The target is the multidrug resistance operon repressor of Photobacterium damselae.

Target sequence: MNDEKKIELVKELARLMMVTRSQIQQQMKRHDLPCNVESVRTLDELLNHPGINSHQLCQLTGFDKAHIARKVTEFEQKQLVYRQKDQKDKRITQLYLTAEGMDVARCCITLRNQTVLELMAGIQPNALESLNIFLESFKAENQK

Starting antibody Fv, with heavy (HC) and light (LC) chains each numbered sequentially: VH: QITLKESGPTLVKPTQTLTLTCTFSGFSISTSGFAASWIRQPPGKALEWLASIYSSDNKFYNPSLKSRLTVTKDTSKNQVVLTMTNMDPVDTATYYCARREDSYLAYWGQGTLVTVSS VL: DIQMTQSPSSLSTSVGDRVTITCRASQDINKYLAWYQQKPGKAPKLLIYDASSLQSGVASRFSGSGSGTDFTFTISSLQPEDVATYFCQQYYIAIYTFGQGTKLEIK

Here is the predicted structure of the unmutated complex.
């Protein structure tokens, strides 16, 4: 595969990601959810890591500090997230989903997953496995 | 000690509106992260979730019953209130309120049997 | 809507026996499943949350396992006070649904 085809491959992967995000956002609006597609990754990490701090949340989501600060403030204003001081180190603030935040997070995650599975319907399993092998190789070469 | 107690009528005629109150003791419903649910159980039948209300005053309803249900809270009385319109004999059930811990129903009231009969 | 299918619908067994009840979800619900015990005339009592976590104050003979769509509830050695109806419940989405219940009796 030549350099032009490699560049085009990355452009097509980017287009796939944009289509996927657009479809998820449409489903969230259709279901009148109080979150958008950009919030799903952050809600997903908050659901899976109760007591996570903002620094860890940046690392897991890949978003910068300013983005995470805005999202956490937005979620707190919507009563989806609450804060507690770390009992061992009072300089660290722990983040938790409220009961409503848990429900919203799971609804958003469910719609994302359903939308992704619908978009993947009809794709041959061997094509998906080949893509997975590519992605694992790319990660391995870029973690050094 | 957290307790919940349902109160309201035990006999309702068809087409009437049912109003049930859940009174919380040992816990304030103004607490951040509070959520409560109403659940019913017809005699000998499965449990059926009706509605949930959060400290934010947001609400979720059972889609099959949404047009008949209203859930509210009165923080000054530490109460959650369920209203169900156009009662029918098939709505005869024991009605429970429950407080959620995270998203599971950790604390339940004793329940109140509501009979819908002419 | 997530349907919960519970089996068996009733079970009659002896004190000291191992009891197994299953619950199947119509879609992947991860670990977000609870088990309740309900005795006649009483409210349900939470036994297990998050598929396998034992609620505080619940006897260790009760256990749960599974994830995704298939879940199992076990009583390792049945006691006379365990005569009840047992329900599973999913809370993966805000629209909660319950299994139809398993009535447990002693021979």
């Amino acid at each position: 595969m030549n350099d032009e085809k490699k560049i085009e491959l990355v452009k097509e992967l980017a287009r796939l990601m944009m289509v996927t995000r657009s479809q998820i956002q449409q489903q969230m609006k259709r279901h009148d959810l109080p979150c958008n597609v950009e919030s799903v990754r952050t809600l997903d990490e908050l659901l899976n890591h109760p007591g996570i701090n903002s620094h860890q949340l940046c690392q897991l989501t890949g978003f910068d500090k300013a983005h995470i600060a805005r999202k956490v403030t937005e979620f707190e204003q919507k009563q989806l997230v609450y804060r507690q001081k770390d009992q061992k180190d009072k300089r660290i603030t722990q983040l938790y989903l409220t009961a409503e935040g848990m429900d919203v997070a799971r609804c958003c995650i469910t719609l994302r997953n359903q939308t992704v599975l619908e978009l993947m319907a009809g794709i041959q399993p061997n094509a998906l496995e080949s893509l997975n092998i590519f992605l694992e190789s790319f990660k391995a070469e870029n973690q050094k | 000690q957290i307790t919940l107690k349902e109160s309201g009528p035990t006999l309702v005629k068809p087409t009437q509106t049912l109003t049930l109150t859940c009174t919380f003791s040992g816990f304030s419903i103004s607490t951040s992260g509070f959520a409560a649910s109403w659940i019913r159980q017809p005699p000998g039948k499965a449990l059926e979730w009706l509605a949930s209300i959060y400290s934010s005053d947001n609400k979720f309803y059972n889609p099959s019953l949404k047009s008949r249900l209203t859930v509210t809270k009165d923080t000054s009385k530490n109460q959650v209130v369920l209203t169900m319109t156009n009662m029918d004999p098939v709505d005869t059930a024991t009605y429970y309120c429950a407080r959620r811990e995270d998203s599971y129903l950790a604390y339940w009231g004793q329940g109140t049997l509501v009979t819908v009969s002419s | 809507d997530i349907q919960m299918t519970q089996s068996p619908s009733s079970l009659s067994t002896s004190v000291g026996d191992r009891v197994t009840i299953t619950c199947r979800a119509s879609q992947d619900i991860n670990k977000y499943l609870a088990w309740y015990q309900q005795k006649p005339g009483k409210a349900p009592k939470l036994l297990i949350y998050d598929a396998s976590s034992l609620q505080s104050g619940v006897a260790s003979r009760f256990s749960g396992s599974g994830s995704g769509t298939d879940f199992t509830f076990t009583i390792s050695s049945l006691q006379p006070e365990d005569v009840a109806t047992y329900f599973c419940q999913q809370y993966y989405i805000a629209i909660y649904t319950f299994g139809q219940g398993t009535k447990l009796e002693i021979k």

All structures and binding effects described here were computed, not measured.

## Step 1: HC A35M and HC S56T

HC A35M with HC S56T was likely an improvement, and the pair became the running best. In CDR-H2, threonine kept the serine's packing against target Q79 and its hydrogen bond to target E100, losing a backbone bond to Q79 but adding packing against E100. In CDR-H1, alanine had grazed target A99, whereas methionine found no lasting contact. HC S103 also lost its hydrogen bond to target R106. The extra packing may have helped, but neither mutation was tested alone.

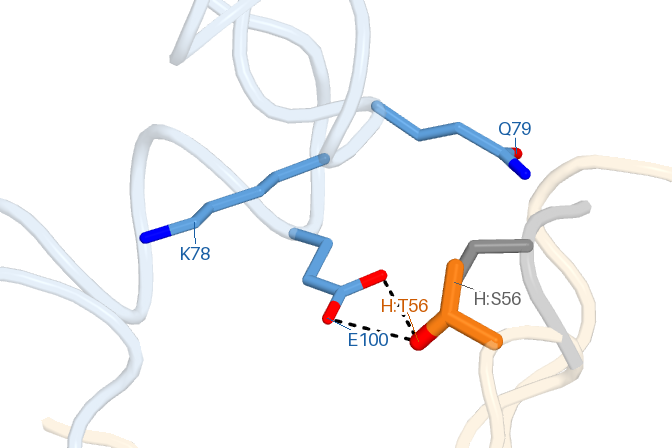
HC S56T near target K78, Q79 and E100, with the old side chain gray, the new one orange and target residues blue. Here and below, any dashes link polar atoms that lie close in one sampled model; only those that persist from model to model count as bonds in the text.

## Step 2: LC Y92R

LC Y92R gave what was predicted to be a worse binder and was dropped. This CDR-L3 tyrosine had rested against target R106. Arginine replaced that packing with a positive charge beside another, probably an unfavorable exchange.

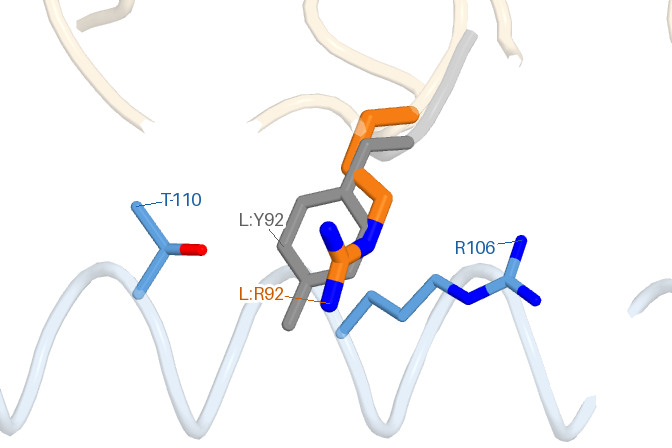
LC Y92R beside target R106 and T110.

## Step 3: HC N58R

When HC N58R was introduced into the running best, predicted binding was essentially unchanged. The CDR-H2 asparagine had packed against target E100 and hydrogen-bonded to it. Arginine formed a salt bridge there and also reached target V104, but the cost of ordering and desolvating a long, charged side chain may have cancelled the gain. Asparagine stayed.

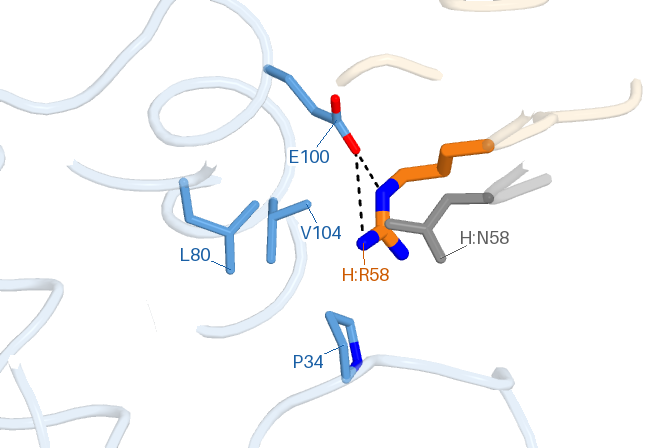
HC N58R with target P34, L80, E100 and V104.

## Step 4: HC N58L

Given HC N58L, the variant was expected to roughly equal the running best, and it was not kept. Leucine gave up the hydrogen bond to target E100 and lay against target P34 and E100. With amide, charged and hydrophobic side chains faring alike, the position looked permissive.

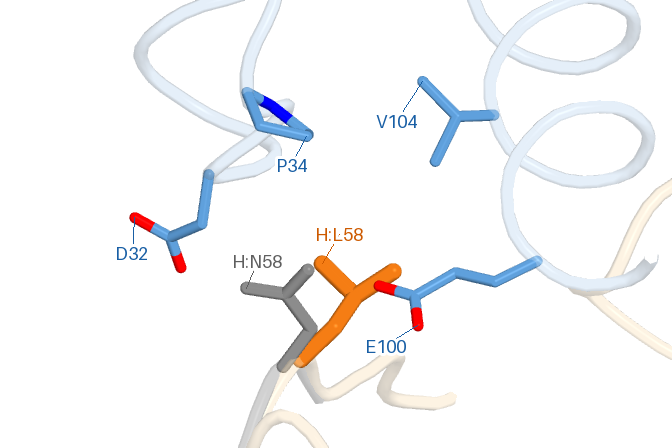
HC N58L with target D32, P34, E100 and V104.

## Step 5: LC Y92S

The LC Y92S change did not appreciably alter predicted affinity, so tyrosine remained. Serine lost the packing against target R106 but hydrogen-bonded to target T110 through both backbone and side chain. Nearby, LC Q27 met target Q114 and LC Y91 gained a backbone bond to R106, while LC I93 came off R106 and LC A94 off target D103. The gains and losses apparently balanced.

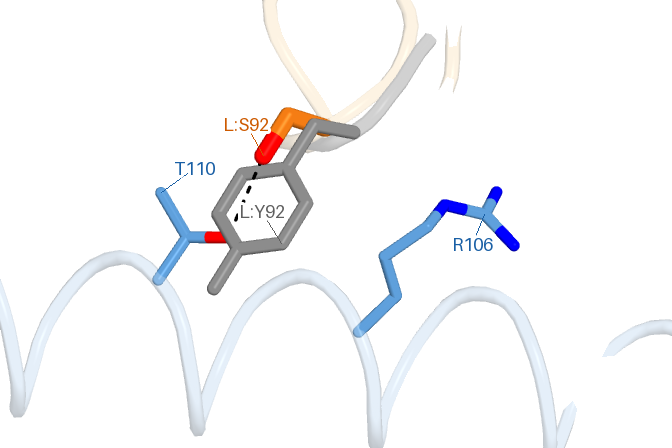
LC Y92S near target R106 and T110, with the old binder superimposed on the new pose.

## Step 6: LC I95F

The predicted consequence of LC I95F was stronger binding, and it joined the running best. This CDR-L3 isoleucine had only brushed target H31, whereas phenylalanine packed against both H31 and target C107. The longer, flat side chain probably covered a helical surface that isoleucine could hardly reach.

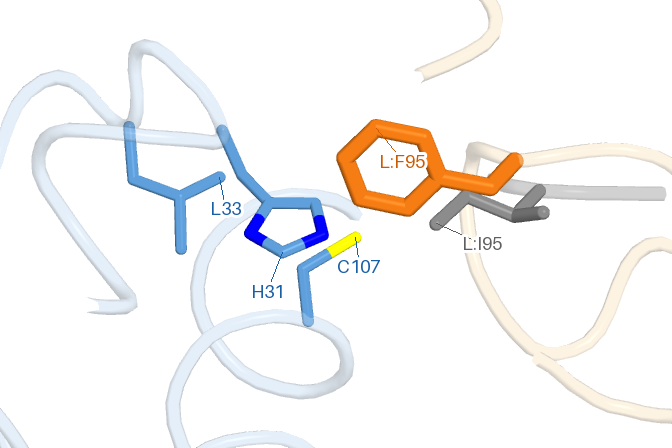
LC I95F with target H31, L33 and C107.

## Step 7: HC R100W

HC R100W was likely a major setback and was rejected. The CDR-H3 arginine had formed a salt bridge with target D103, while tryptophan held no consistent contact with the target. Aromatic bulk seemed a poor substitute for a positive charge facing that carboxylate.

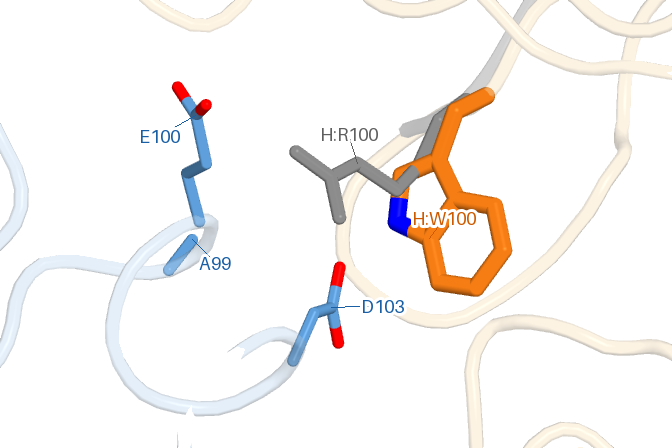
HC R100W near target A99, E100 and D103.

## Step 8: LC A94P

LC A94P produced a better binder in the prediction and was carried forward. Alanine had skimmed target D103 and C107, and proline settled against both. Its compact ring probably improved the fit and may also have stiffened CDR-L3. The gain came despite lost packing between HC N58 and target E100, HC P63 and target H31, and LC I93 and target C107.

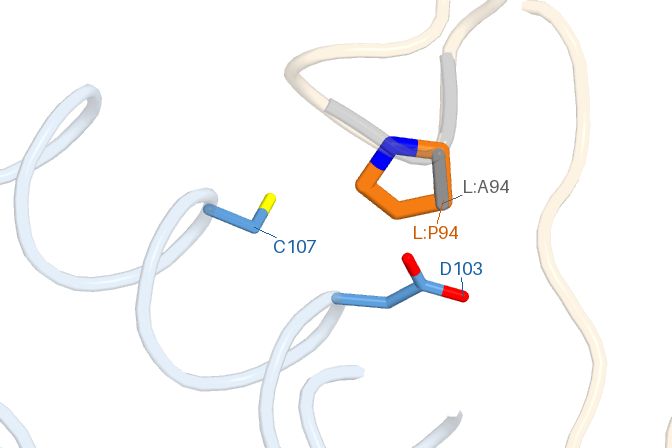
LC A94P beside target D103 and C107.

## Step 9: LC Y32D

When LC Y32D was put into the running best, modelled binding weakened, so it was discarded. The CDR-L1 tyrosine had packed against target R106, and aspartate made a salt bridge with it instead. HC N58 also shifted its packing from target P34 to E100. An aromatic ring can shelter much of an arginine's side chain, which here was apparently worth more than pairing its charge.

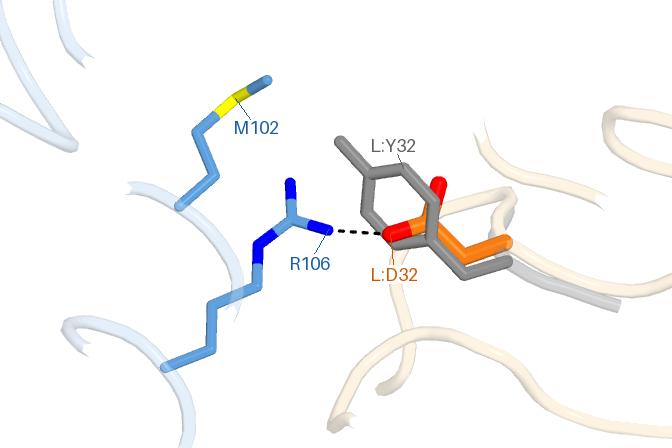
LC Y32D beside target M102 and R106.

## Step 10: LC P94L

With LC P94L, the variant was expected to fall short of the running best, and proline stayed. Leucine still touched target D103 and C107, while HC F60 gained packing against target P34 and LC I93 against C107. These contacts did not explain the decline, though losing proline's backbone restraint might.

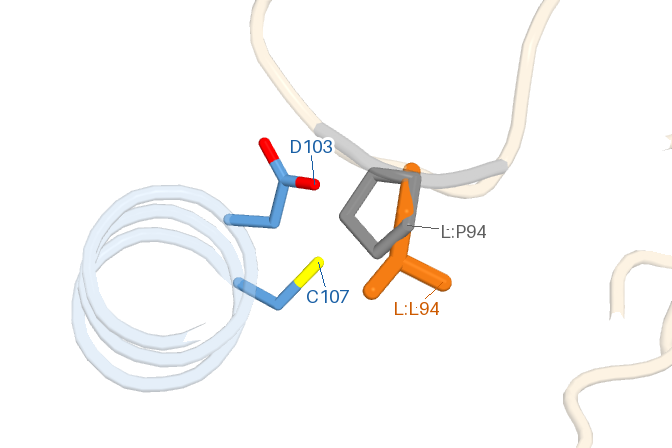
LC P94L beside target D103 and C107.

## Step 11: HC Y54E

The HC Y54E change sharply decreased predicted affinity and was rejected. This CDR-H2 tyrosine had packed against target E100 and hydrogen-bonded to target D103. Glutamate kept the packing but placed a negative charge near D103, probably repelling it. HC T56 and HC N58 lost their hydrogen bonds to E100, and HC N58 left target P34. New bonds to E100 from HC S55 and the HC G33 backbone evidently did not compensate.

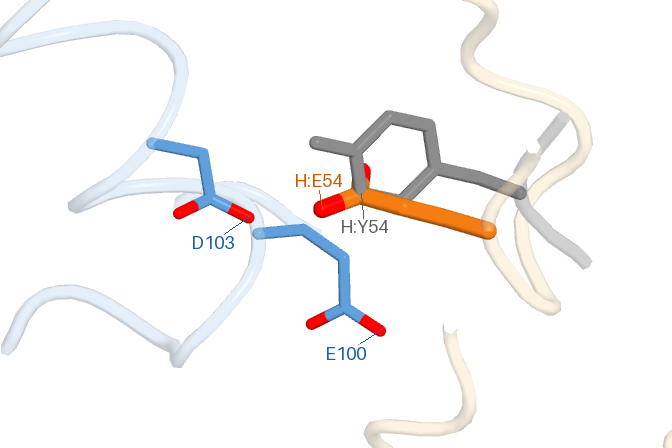
HC Y54E beside target E100 and D103.

## Step 12: HC S32G and LC Y92T

The computed consequence of HC S32G with LC Y92T was weaker binding, and neither was kept. In CDR-H1, glycine lost the serine's faint contact with target Q79. Threonine barely reached target R106, where tyrosine had supplied packing and a backbone hydrogen bond. That looked the greater loss, but the pairing left the cause uncertain.

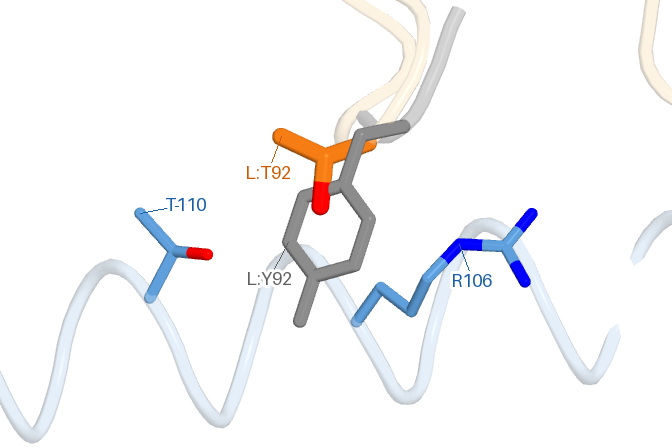
LC Y92T beside target R106 and T110.

## Step 13: LC Y92R and LC F95H

LC Y92R with LC F95H was likely a setback, and the running best stood. Arginine packed against target R106 but lost the backbone hydrogen bond and again brought like charges together. Histidine retained target H31 but let go of target C107, which LC I93 picked up, and HC N58 moved its packing from target P34 to E100. Since LC Y92R had already fared worse alone, the histidine's share was unclear.

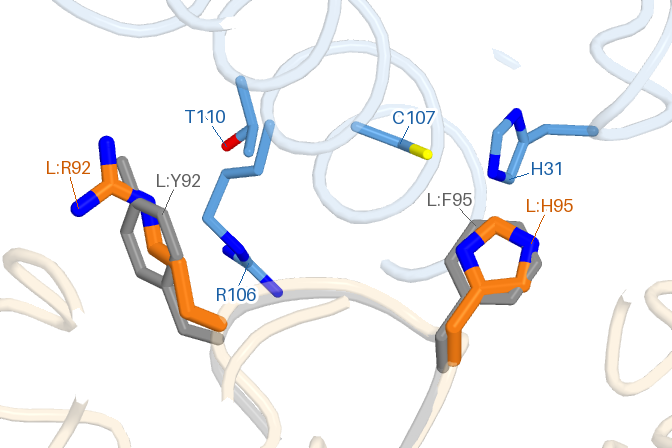
LC Y92R and LC F95H with target H31, R106, C107 and T110.

## Step 14: HC S32D

HC S32D was probably a neutral change and was not adopted. Aspartate, like serine, made only glancing contact with target Q79, suggesting a position too peripheral for the added charge to matter.

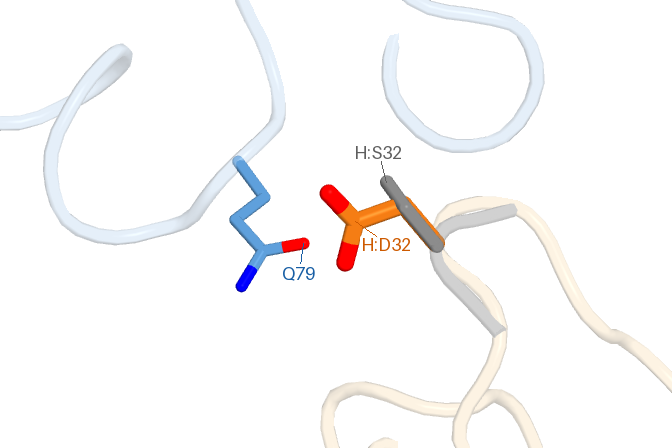
HC S32D near target Q79.

## Step 15: LC F95W

When LC F95W was introduced, predicted binding stayed about the same, so phenylalanine was retained. Tryptophan preserved the packing against target H31 and C107 and extended to target L111, while HC Y54 gained packing against target D103. The site had room for the larger ring system, but phenylalanine seemed to capture the available benefit already.

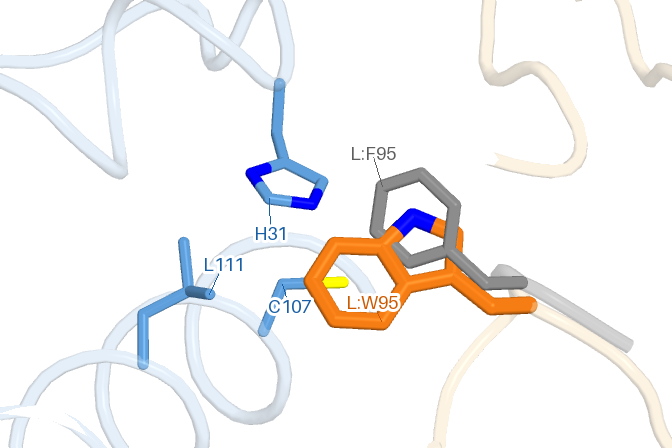
LC F95W with target H31, C107 and L111.

## Step 16: HC Y54F and HC T56Q

Given HC Y54F and HC T56Q, the variant was expected to fall far short of the running best and was dropped. Phenylalanine still lay against target E100 but lacked the hydroxyl that had bonded to target D103. Glutamine kept target Q79 but lost both packing and hydrogen bonding with E100. Elsewhere, HC N58 traded packing against target P34 for E100, HC K66 packed against target D32, and LC Q27 hydrogen-bonded to target Q114. Losing donors to the acidic patch was the likeliest cause, though the mutations' effects could not be separated.

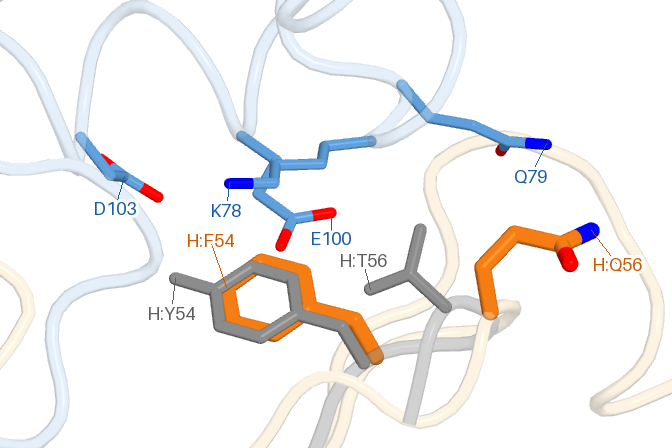
HC Y54F and HC T56Q with target K78, Q79, E100 and D103.

## Step 17: LC Y92E

The LC Y92E change decreased predicted affinity and was not kept. Glutamate packed against target R106 but lost the backbone hydrogen bond and formed no salt bridge. With both arginine and glutamate doing worse here, fit and hydrogen bonding probably mattered more than the sign of the charge.

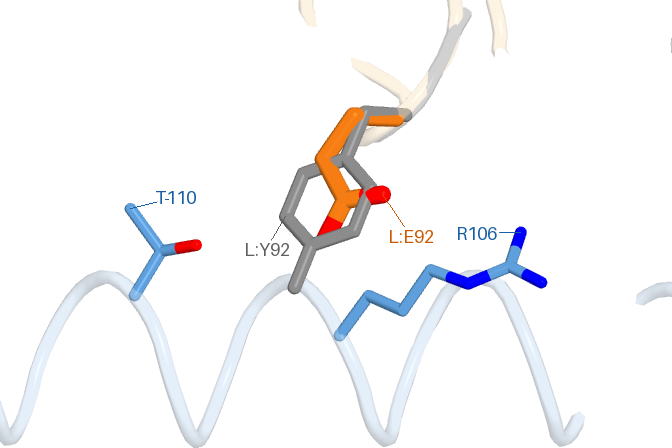
LC Y92E beside target R106 and T110.

## The final design and the target's preferences

The overall best carried HC A35M, HC S56T, LC A94P and LC I95F. It was predicted to bind far better than the start, with a confidently modelled interface.

Final sequence: VH: QITLKESGPTLVKPTQTLTLTCTFSGFSISTSGFMASWIRQPPGKALEWLASIYSTDNKFYNPSLKSRLTVTKDTSKNQVVLTMTNMDPVDTATYYCARREDSYLAYWGQGTLVTVSS VL: DIQMTQSPSSLSTSVGDRVTITCRASQDINKYLAWYQQKPGKAPKLLIYDASSLQSGVASRFSGSGSGTDFTFTISSLQPEDVATYFCQQYYIPFYTFGQGTKLEIK

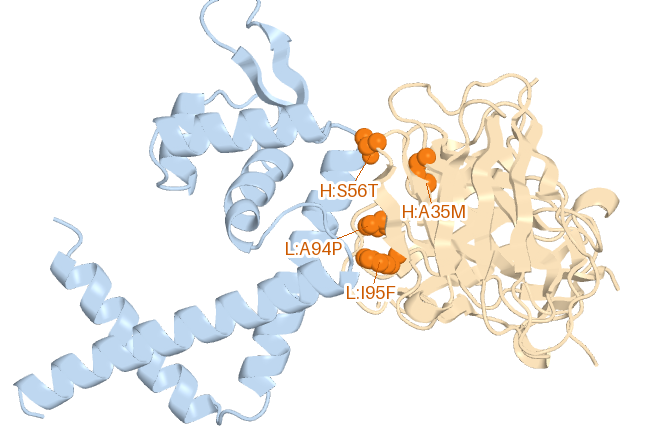
The final complex, with the target pale blue, the binder pale orange and the side chains that differ from the start as orange spheres.

At target E100 and D103, the predictions favored a positive charge and hydrogen-bond donors: arginine at HC 100, tyrosine at HC 54 and a small hydroxyl side chain at HC 56, where threonine was introduced together with HC M35. Around target C107, they favored nonpolar packing from proline at LC 94 and from phenylalanine or tryptophan at LC 95, which also covered target H31. Target R106 was well served by tyrosines at LC 32 and LC 92, although serine at LC 92 was tolerated in an earlier background. HC 58 accepted varied chemistry. HC F60, HC K66 and LC I93 also lined the final interface but were never varied.

The predictions argued most strongly against removing polar partners from the target's acidic patch or pointing a carboxylate at it. They also disfavored leucine in place of LC P94, and charged replacements for the tyrosines around target R106, even when a salt bridge resulted.